The target is an ABM domain-containing protein from the Terrabacteria group.

Target sequence: MNKDKKMTHTSMAYFSCKEGMGEVLLPAVLEGLTETRAFEGNLSIHTFVDQDNSDRIILWEQWATRENYEAYLHWRVETGMIEGLTPFLTEPPQFTHLEPKD

Starting binder sequence: NEEEKKKRKYRLYKILLKYLMRLIYLWRAIAAFRRGGKVLGDDGPKTLTDEEAKEYEEEAEELKKKIAETKKEIEQ

Modelled complex:
Amino acid sequence: MNKDKKMTHTSMAYFSCKEGMGEVLLPAVLEGLTETRAFEGNLSIHTFVDQDNSDRIILWEQWATRENYEAYLHWRVETGMIEGLTPFLTEPPQFTHLEPKD
Amino acid sequence: NEEEKKKRKYRLYKILLKYLMRLIYLWRAIAAFRRGGKVLGDDGPKTLTDEEAKEYEEEAEELKKKIAETKKEIEQ
Repeated sequence: MNKDKKMTHTSMAYFSCKEGMGEVLLPAVLEGLTETRAFEGNLSIHTFVDQDNSDRIILWEQWATRENYEAYLHWRVETGMIEGLTPFLTEPPQFTHLEPKD
Repeated sequence: NEEEKKKRKYRLYKILLKYLMRLIYLWRAIAAFRRGGKVLGDDGPKTLTDEEAKEYEEEAEELKKKIAETKKEIEQ
């Protein structure tokens, strides 16, 4: 039984930026995706900004496994990226682990 | 006035982000060096010398001071 062998992992990251900080952060977020796409297990990552709130940035991601994603997040925490973003956000980033329903 | 205060704060946040992104890179490079590995540079993997790693550590300490100063200015 190898159900995990073929399953991809879907995640979304939500950044609620301080007023006016979405446009400040967005280039740095996009630049950092080069490393994300090179990280073991990343299959895709796409960046969105809420059309009605330019201070809300959303990443939609596919990873080979949940463990790959968790290792990537751990790496970002340990290298200081999450702490470094804190001054620009109204709340901590939200990271979700999504179960497909269709 | 309020418009000038917003413009000043915006510029300070841009400076803060620049410092933070550089510091994150330096910490990552130093950590990789300490593990006996190559660092990920702009042009791909490279090997740091002991002198380069020391220079990176010194730059990181200076950036920490600049970050602290910038954060205080933002709060003013």

All structures and changes in binding described here were predicted by computation, not measured.

## Trial 1: R28H

The edit R28H replaced an arginine on the binder's first helix that formed a salt bridge with target Glu35 and lay against Trp75 and Thr79, near the like charge of Arg76. The variant ranked lower than the starting design, which remained the running best. It could not be placed reliably on the target. Histidine is shorter than arginine and mostly uncharged, so it probably could not maintain the salt bridge.

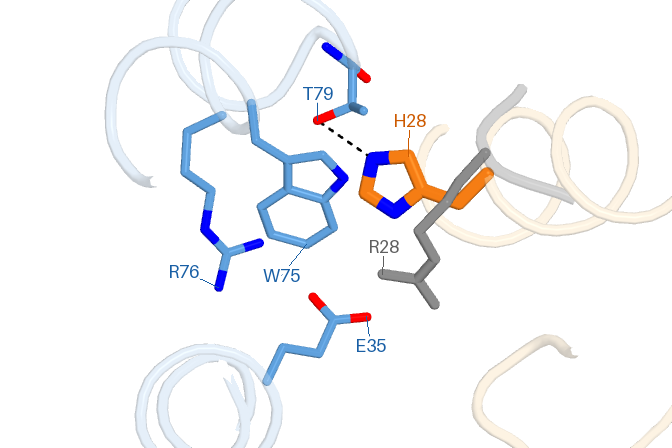
R28H beside target Glu35, Trp75, Arg76 and Thr79, with the old side chain gray, the new one orange and target residues blue. In every panel, a dashed line is a polar contact in that particular model; the text goes by what most predictions agree on, which may be fewer bonds.

## Trial 2: K14T+L16H+L20V

K14T+L16H+L20V changed three first-helix residues: Lys14 touched target Val24, Leu16 rested on Pro87 and Phe88, and Leu20 met Gly84 and Phe88. The combination was predicted to be very harmful and was dropped. No dependable bound structure emerged. A polar histidine may have suited the nonpolar proline and phenylalanine rings poorly, but the trial could not separate the edits.

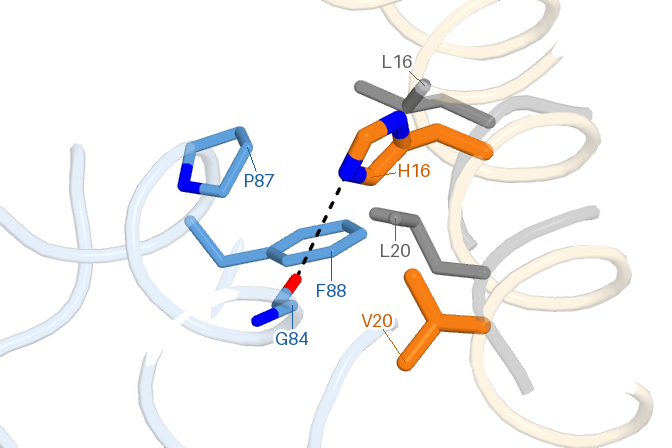
L16H and L20V near target Gly84, Pro87 and Phe88.

## Trial 3: L17F

Binder Leu17, midway along the first helix, sat among the target's Val24, Leu25, Ala28 and Phe88. With L17F, the design scored below the running best, and its position on the target became uncertain. Both side chains are hydrophobic, so the likely problem was shape: a broad, rigid ring may not fit a space that accommodates leucine.

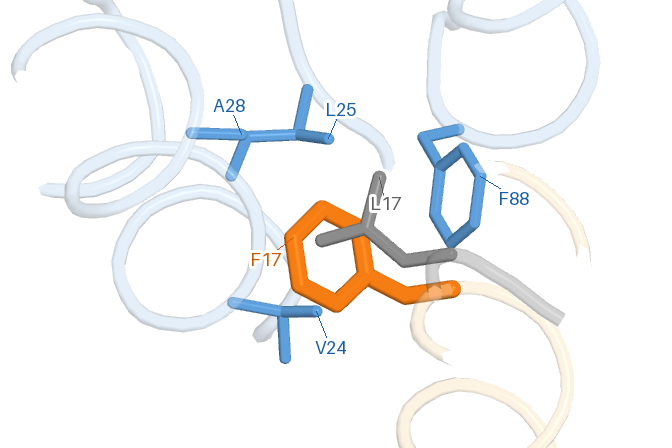
L17F among target Val24, Leu25, Ala28 and Phe88.

## Trial 4: K14Y

K14Y put an aromatic ring where binder Lys14 had leaned on Val24, in a target loop. The result was a large predicted loss, with no trustworthy arrangement of the two chains to inspect. Lysine can pack through its flexible carbon chain while leaving its charge in water, whereas tyrosine may have been too wide and stiff for this spot.

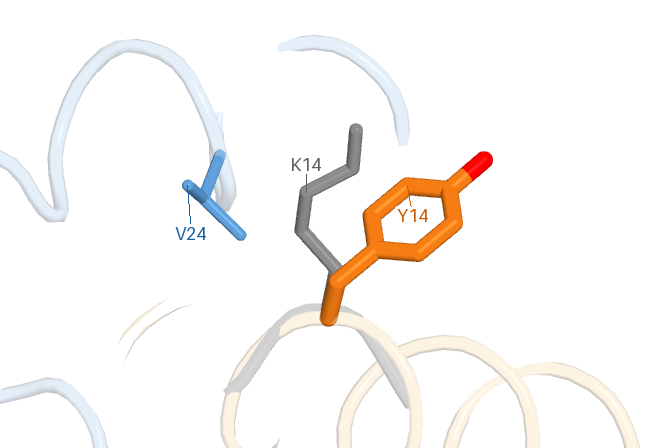
K14Y next to target Val24.

## Trial 5: Y10K+Y13L+I24Y

Y10K+Y13L+I24Y removed two tyrosines from the first helix and added one farther along. Binder Tyr10 had hydrogen-bonded to target Glu23 and touched Val24, while Tyr13 had hydrogen-bonded to target Lys18 and lain against target Met21 and Phe88. Binder Ile24 had contacted Gly80 and Met81.

The set was computed to be unfavorable and left the binding geometry unresolved. Losing both tyrosine hydrogen bonds was one plausible cause, and crowding at position 24 was another.

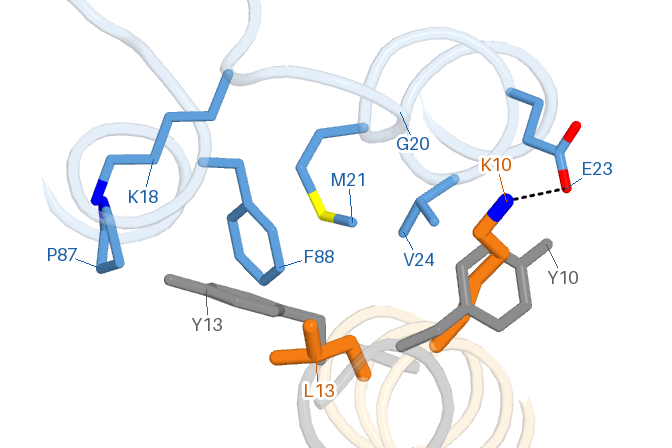
Y10K and Y13L with target residues including Lys18, Met21, Glu23, Val24 and Phe88.

## Trial 6: Y10N+L16M+I24Y

Y10N+L16M+I24Y altered the binder's contacts with target Glu23 and Val24 (from Tyr10), Pro87 and Phe88 (from Leu16), and Gly80 and Met81 (from Ile24). The variant ranked lower than the running best, and its new contacts could not be established. It shared the removal of Tyr10 and the addition of Tyr24 with the previous trial, which cast suspicion on both changes without isolating either.

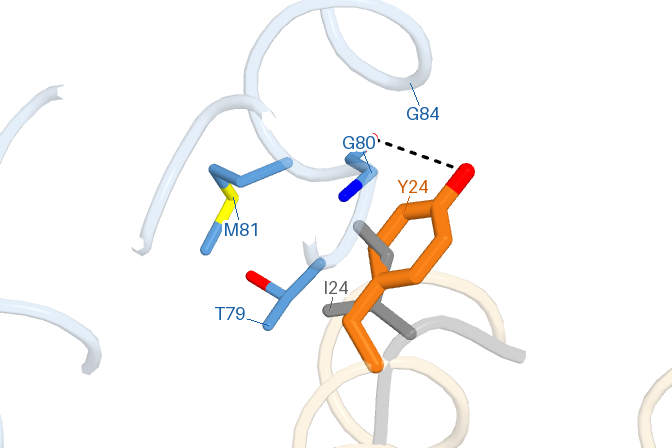
I24Y near target Thr79, Gly80, Met81 and Gly84.

## Trial 7: L20P+K71L

In L20P+K71L, one edit replaced binder Leu20, which lay against target Gly84 and Phe88. The other replaced Lys71 on the second helix, which only grazed target Pro87. The pair scored far below the running best and yielded no reliable complex. Proline lacks the backbone amide hydrogen that a helix uses for hydrogen bonding, so it may have distorted the main binding helix, although an effect of K71L could not be excluded.

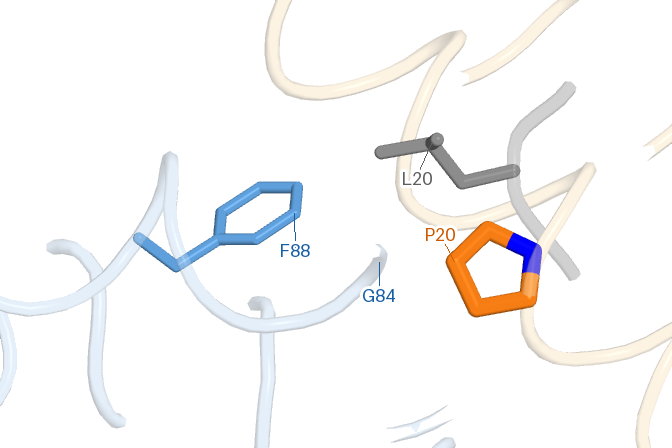
L20P opposite target Gly84 and Phe88.

## Trial 8: K14L+L20V

K14L+L20V removed the charge of binder Lys14, beside target Val24, and shortened Leu20, which touched target Gly84 and Phe88. This brought a large predicted gain, and the variant became the running best.

Leu14 kept the contact with Val24, while Val20 rested on Gly84 and no longer reached Phe88. Glycine has no side chain, so a compact residue opposite it may let two helices sit closer, though this trial alone could not assign the credit. L20V had also been part of the large loss in trial 2, a reminder that a group's outcome need not apply to each member.

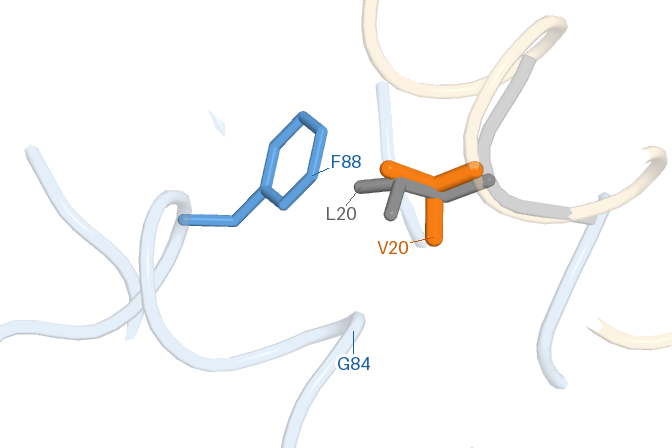
L20V opposite target Gly84 and Phe88.

## Trial 9: Y10S+M21F+K71V

Y10S+M21F+K71V was made on the new running best. There, binder Tyr10 touched target Val24, binder Met21 brushed target Met81, and Lys71 lay against target Pro87. The edits were predicted to be very harmful, and the binder had no well-defined placement. Serine may have been too small to stand in for tyrosine, or phenylalanine too rigid to replace methionine, and shortening Lys71 could also have cost a contact.

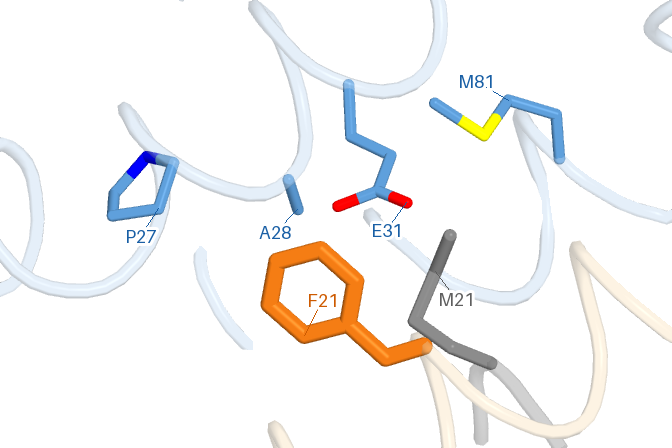
M21F near target Pro27, Ala28, Glu31 and Met81.

## Trial 10: L16M

L16M, this time alone, exchanged the binder leucine that covered target Pro87 and Phe88. It was predicted to be harmless but offered no clear advantage, so Leu16 stayed. Methionine touched the same target residues, suggesting that either nonpolar side chain could serve here. This also made L16M a less likely cause of the loss in trial 6.

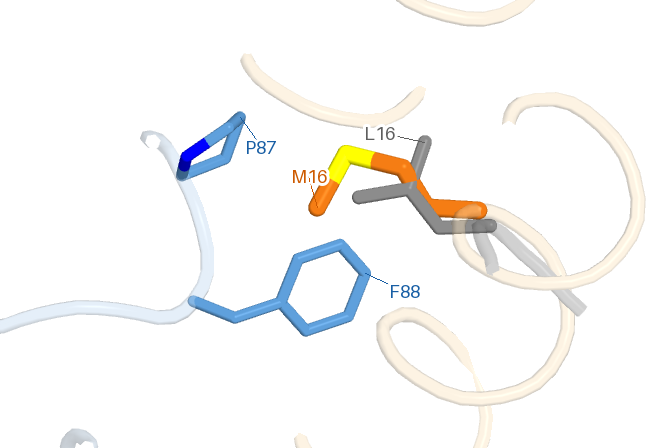
L16M against target Pro87 and Phe88.

## Trial 11: W27N

Binder Trp27, on the first helix, had no consistent contact with the target before W27N replaced it with a small polar residue. The variant scored above the running best and took its place. Asn27 lay against target Thr79 and hydrogen-bonded to its backbone. The gain probably came from an amide finding a partner that the much larger tryptophan had not engaged.

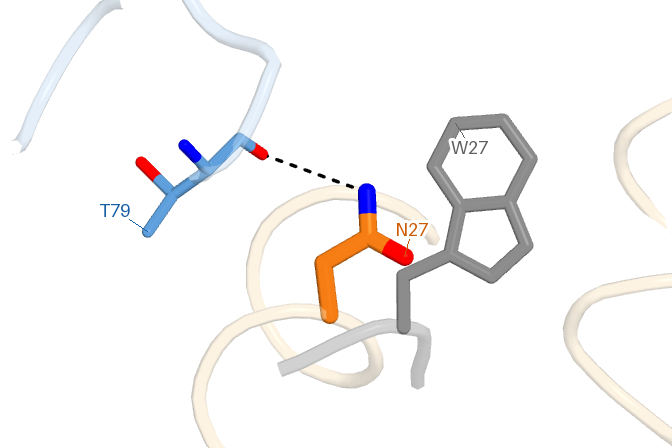
W27N beside target Thr79.

## Trial 12: L14K

L14K restored the original lysine where binder Leu14 touched target Val24. The variant ranked about level with the running best, which kept its leucine. Lysine also packed against Val24, so an aliphatic chain seemed sufficient, with or without a charged tip. By inference, L20V had supplied most of the gain in trial 8, although the present comparison was made with Asn27 already in place.

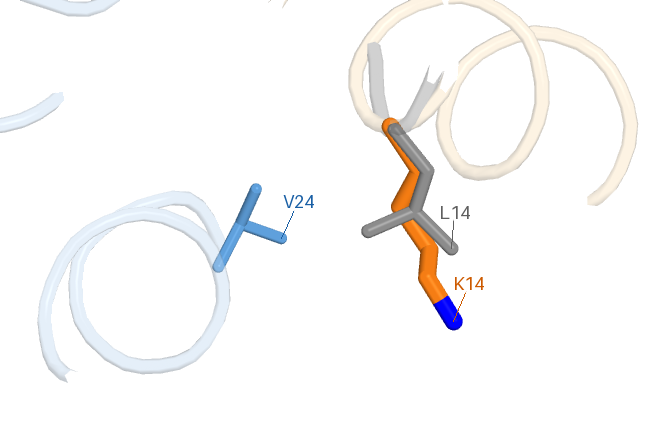
L14K next to target Val24.

## Trial 13: I24N

I24N placed a polar side chain where binder Ile24 had packed against target Gly80 and Met81. The edit was computed to be favorable and was carried forward. Asn24 still touched Met81 and added a hydrogen bond to the backbone of target Thr79, while binder Met21 also settled against Met81. Giving up a hydrophobic residue at an interface is often costly, but here the hydrogen bond and neighboring packing probably more than compensated.

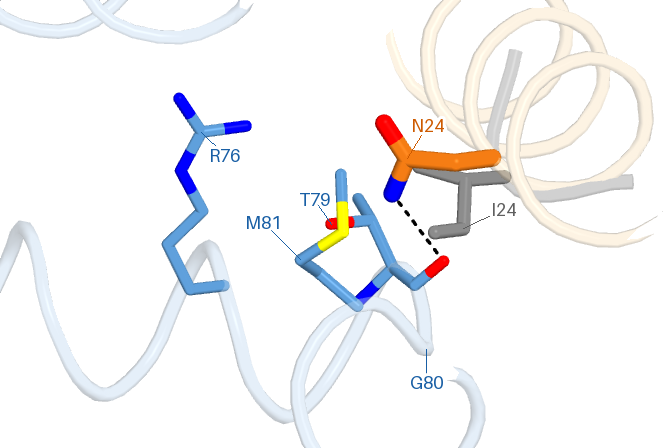
I24N with target Arg76, Thr79, Gly80 and Met81.

## Trial 14: N27Q+A31L+D50P

N27Q+A31L+D50P lengthened binder Asn27, which was hydrogen-bonded to the backbone of target Thr79. It also changed Ala31 on the first helix and Asp50 on the second, neither of which had a lasting target contact. The combination was predicted to be helpful and became the running best.

Gln27 still touched Thr79 but lost the hydrogen bond. Leu31 reached target Glu78, binder Arg35 gained a salt bridge to that same glutamate, and Pro50 did not engage the target. Extending the interface to Glu78 may have outweighed the lost bond, but no edit was tested separately.

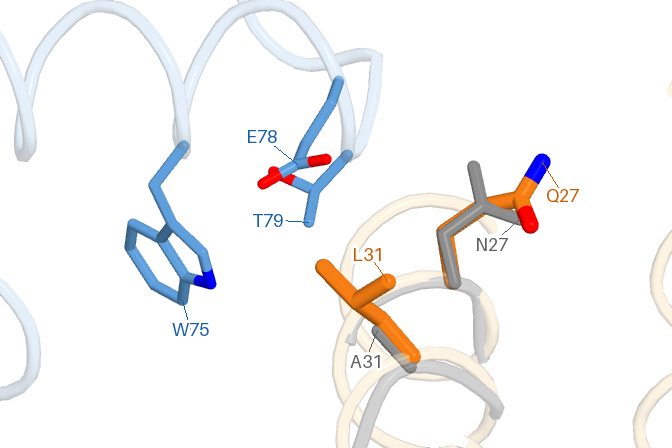
N27Q and A31L near target Trp75, Glu78 and Thr79.

## Trial 15: V20Q+M21I

V20Q+M21I changed two neighbors on the binder: Val20, which faced target Gly84, and Met21, which touched target Ala28 and Met81. The variant ranked far lower than the running best and was set aside.

The binder shifted on the target. Gln20 hydrogen-bonded to the Thr79 backbone, and Ile21 contacted Ala28, Glu31, Gly32 and Met81. Binder Tyr10 left target Glu23 and Val24 to hydrogen-bond with Lys18 and the Pro87 backbone, while Tyr13 lost its bond to Lys18. The new contacts did not by themselves explain the loss, but the edits may have pushed the helix out of a better overall fit.

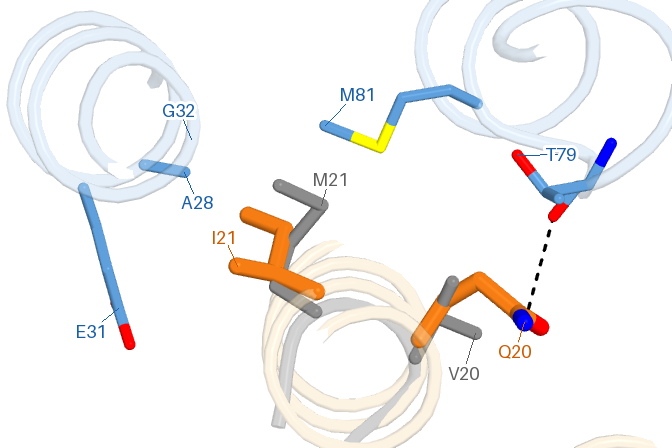
V20Q and M21I with target Ala28, Glu31, Gly32, Thr79 and Met81, the old binder superimposed on the new pose.

## Trial 16: V20H

V20H introduced a polar ring where binder Val20 sat against target Gly84. It was computed to be strongly unfavorable, so valine was retained. No credible binding arrangement was found, but the series at this position suggested a size limit: valine appeared preferable to leucine, and the longer glutamine had also accompanied a large loss. Proline, though small, probably carried the separate cost of disturbing the helix.

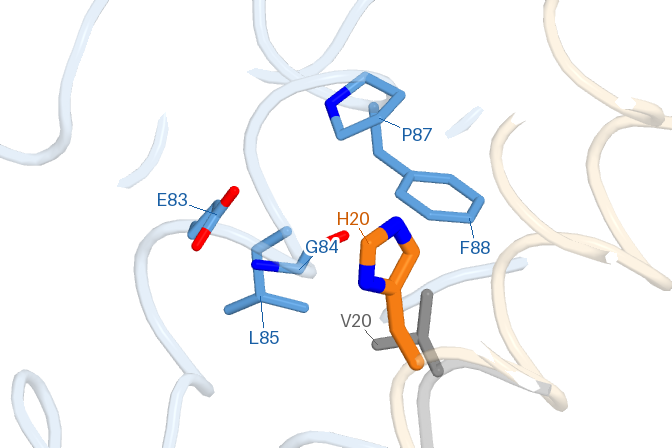
V20H near target Glu83, Gly84, Leu85, Pro87 and Phe88, the variant superimposed on the earlier design's pose.

## The overall best design

The variant from trial 14 ranked highest, far above the start in predicted binding, and its interface was modelled with confidence. It carried K14L+L20V+I24N+W27Q+A31L+D50P relative to the starting design.

Final binder sequence: NEEEKKKRKYRLYLILLKYVMRLNYLQRAILAFRRGGKVLGDDGPKTLTPEEAKEYEEEAEELKKKIAETKKEIEQ

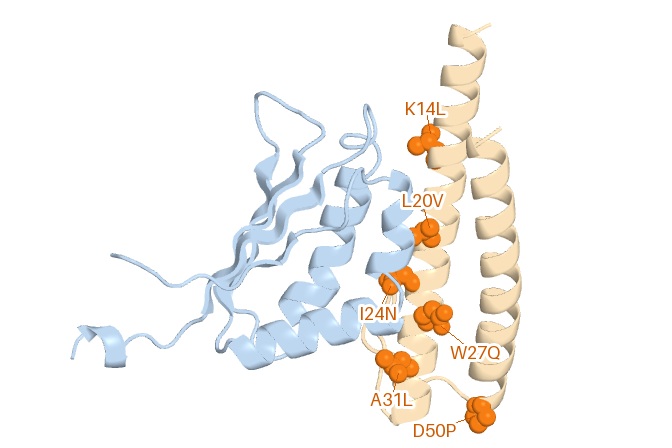
The final complex, with the target pale blue, the binder pale orange and side chains that differ from the start as orange spheres.

## What this target wants from a binder

The predictions favored one long binding helix with a closely fitted nonpolar center. That meant leucine at binder position 17, among target Val24, Leu25, Ala28 and Phe88, and a compact valine at 20, opposite Gly84. Position 16 accepted leucine or methionine, and 14 accepted leucine or lysine. The best design also kept its Met21 against target Ala28 and Met81, and its Tyr10 and Tyr13 hydrogen-bonded to target Glu23 and Lys18, although these three were only ever changed alongside other edits.

Farther along the helix, the predictions favored more polar side chains: asparagine at 24 for the backbone of target Thr79, an amide at 27 beside that threonine, and arginine at 28 for target Glu35. Binder Leu31 and Arg35 extended the best interface to target Glu78.

They argued against rings in place of the aliphatic chains at 14, 17 and 20, against histidine at 28, and probably against proline within the binding helix. On this surface, a modest side chain that fitted its partner generally ranked higher than a bulkier one.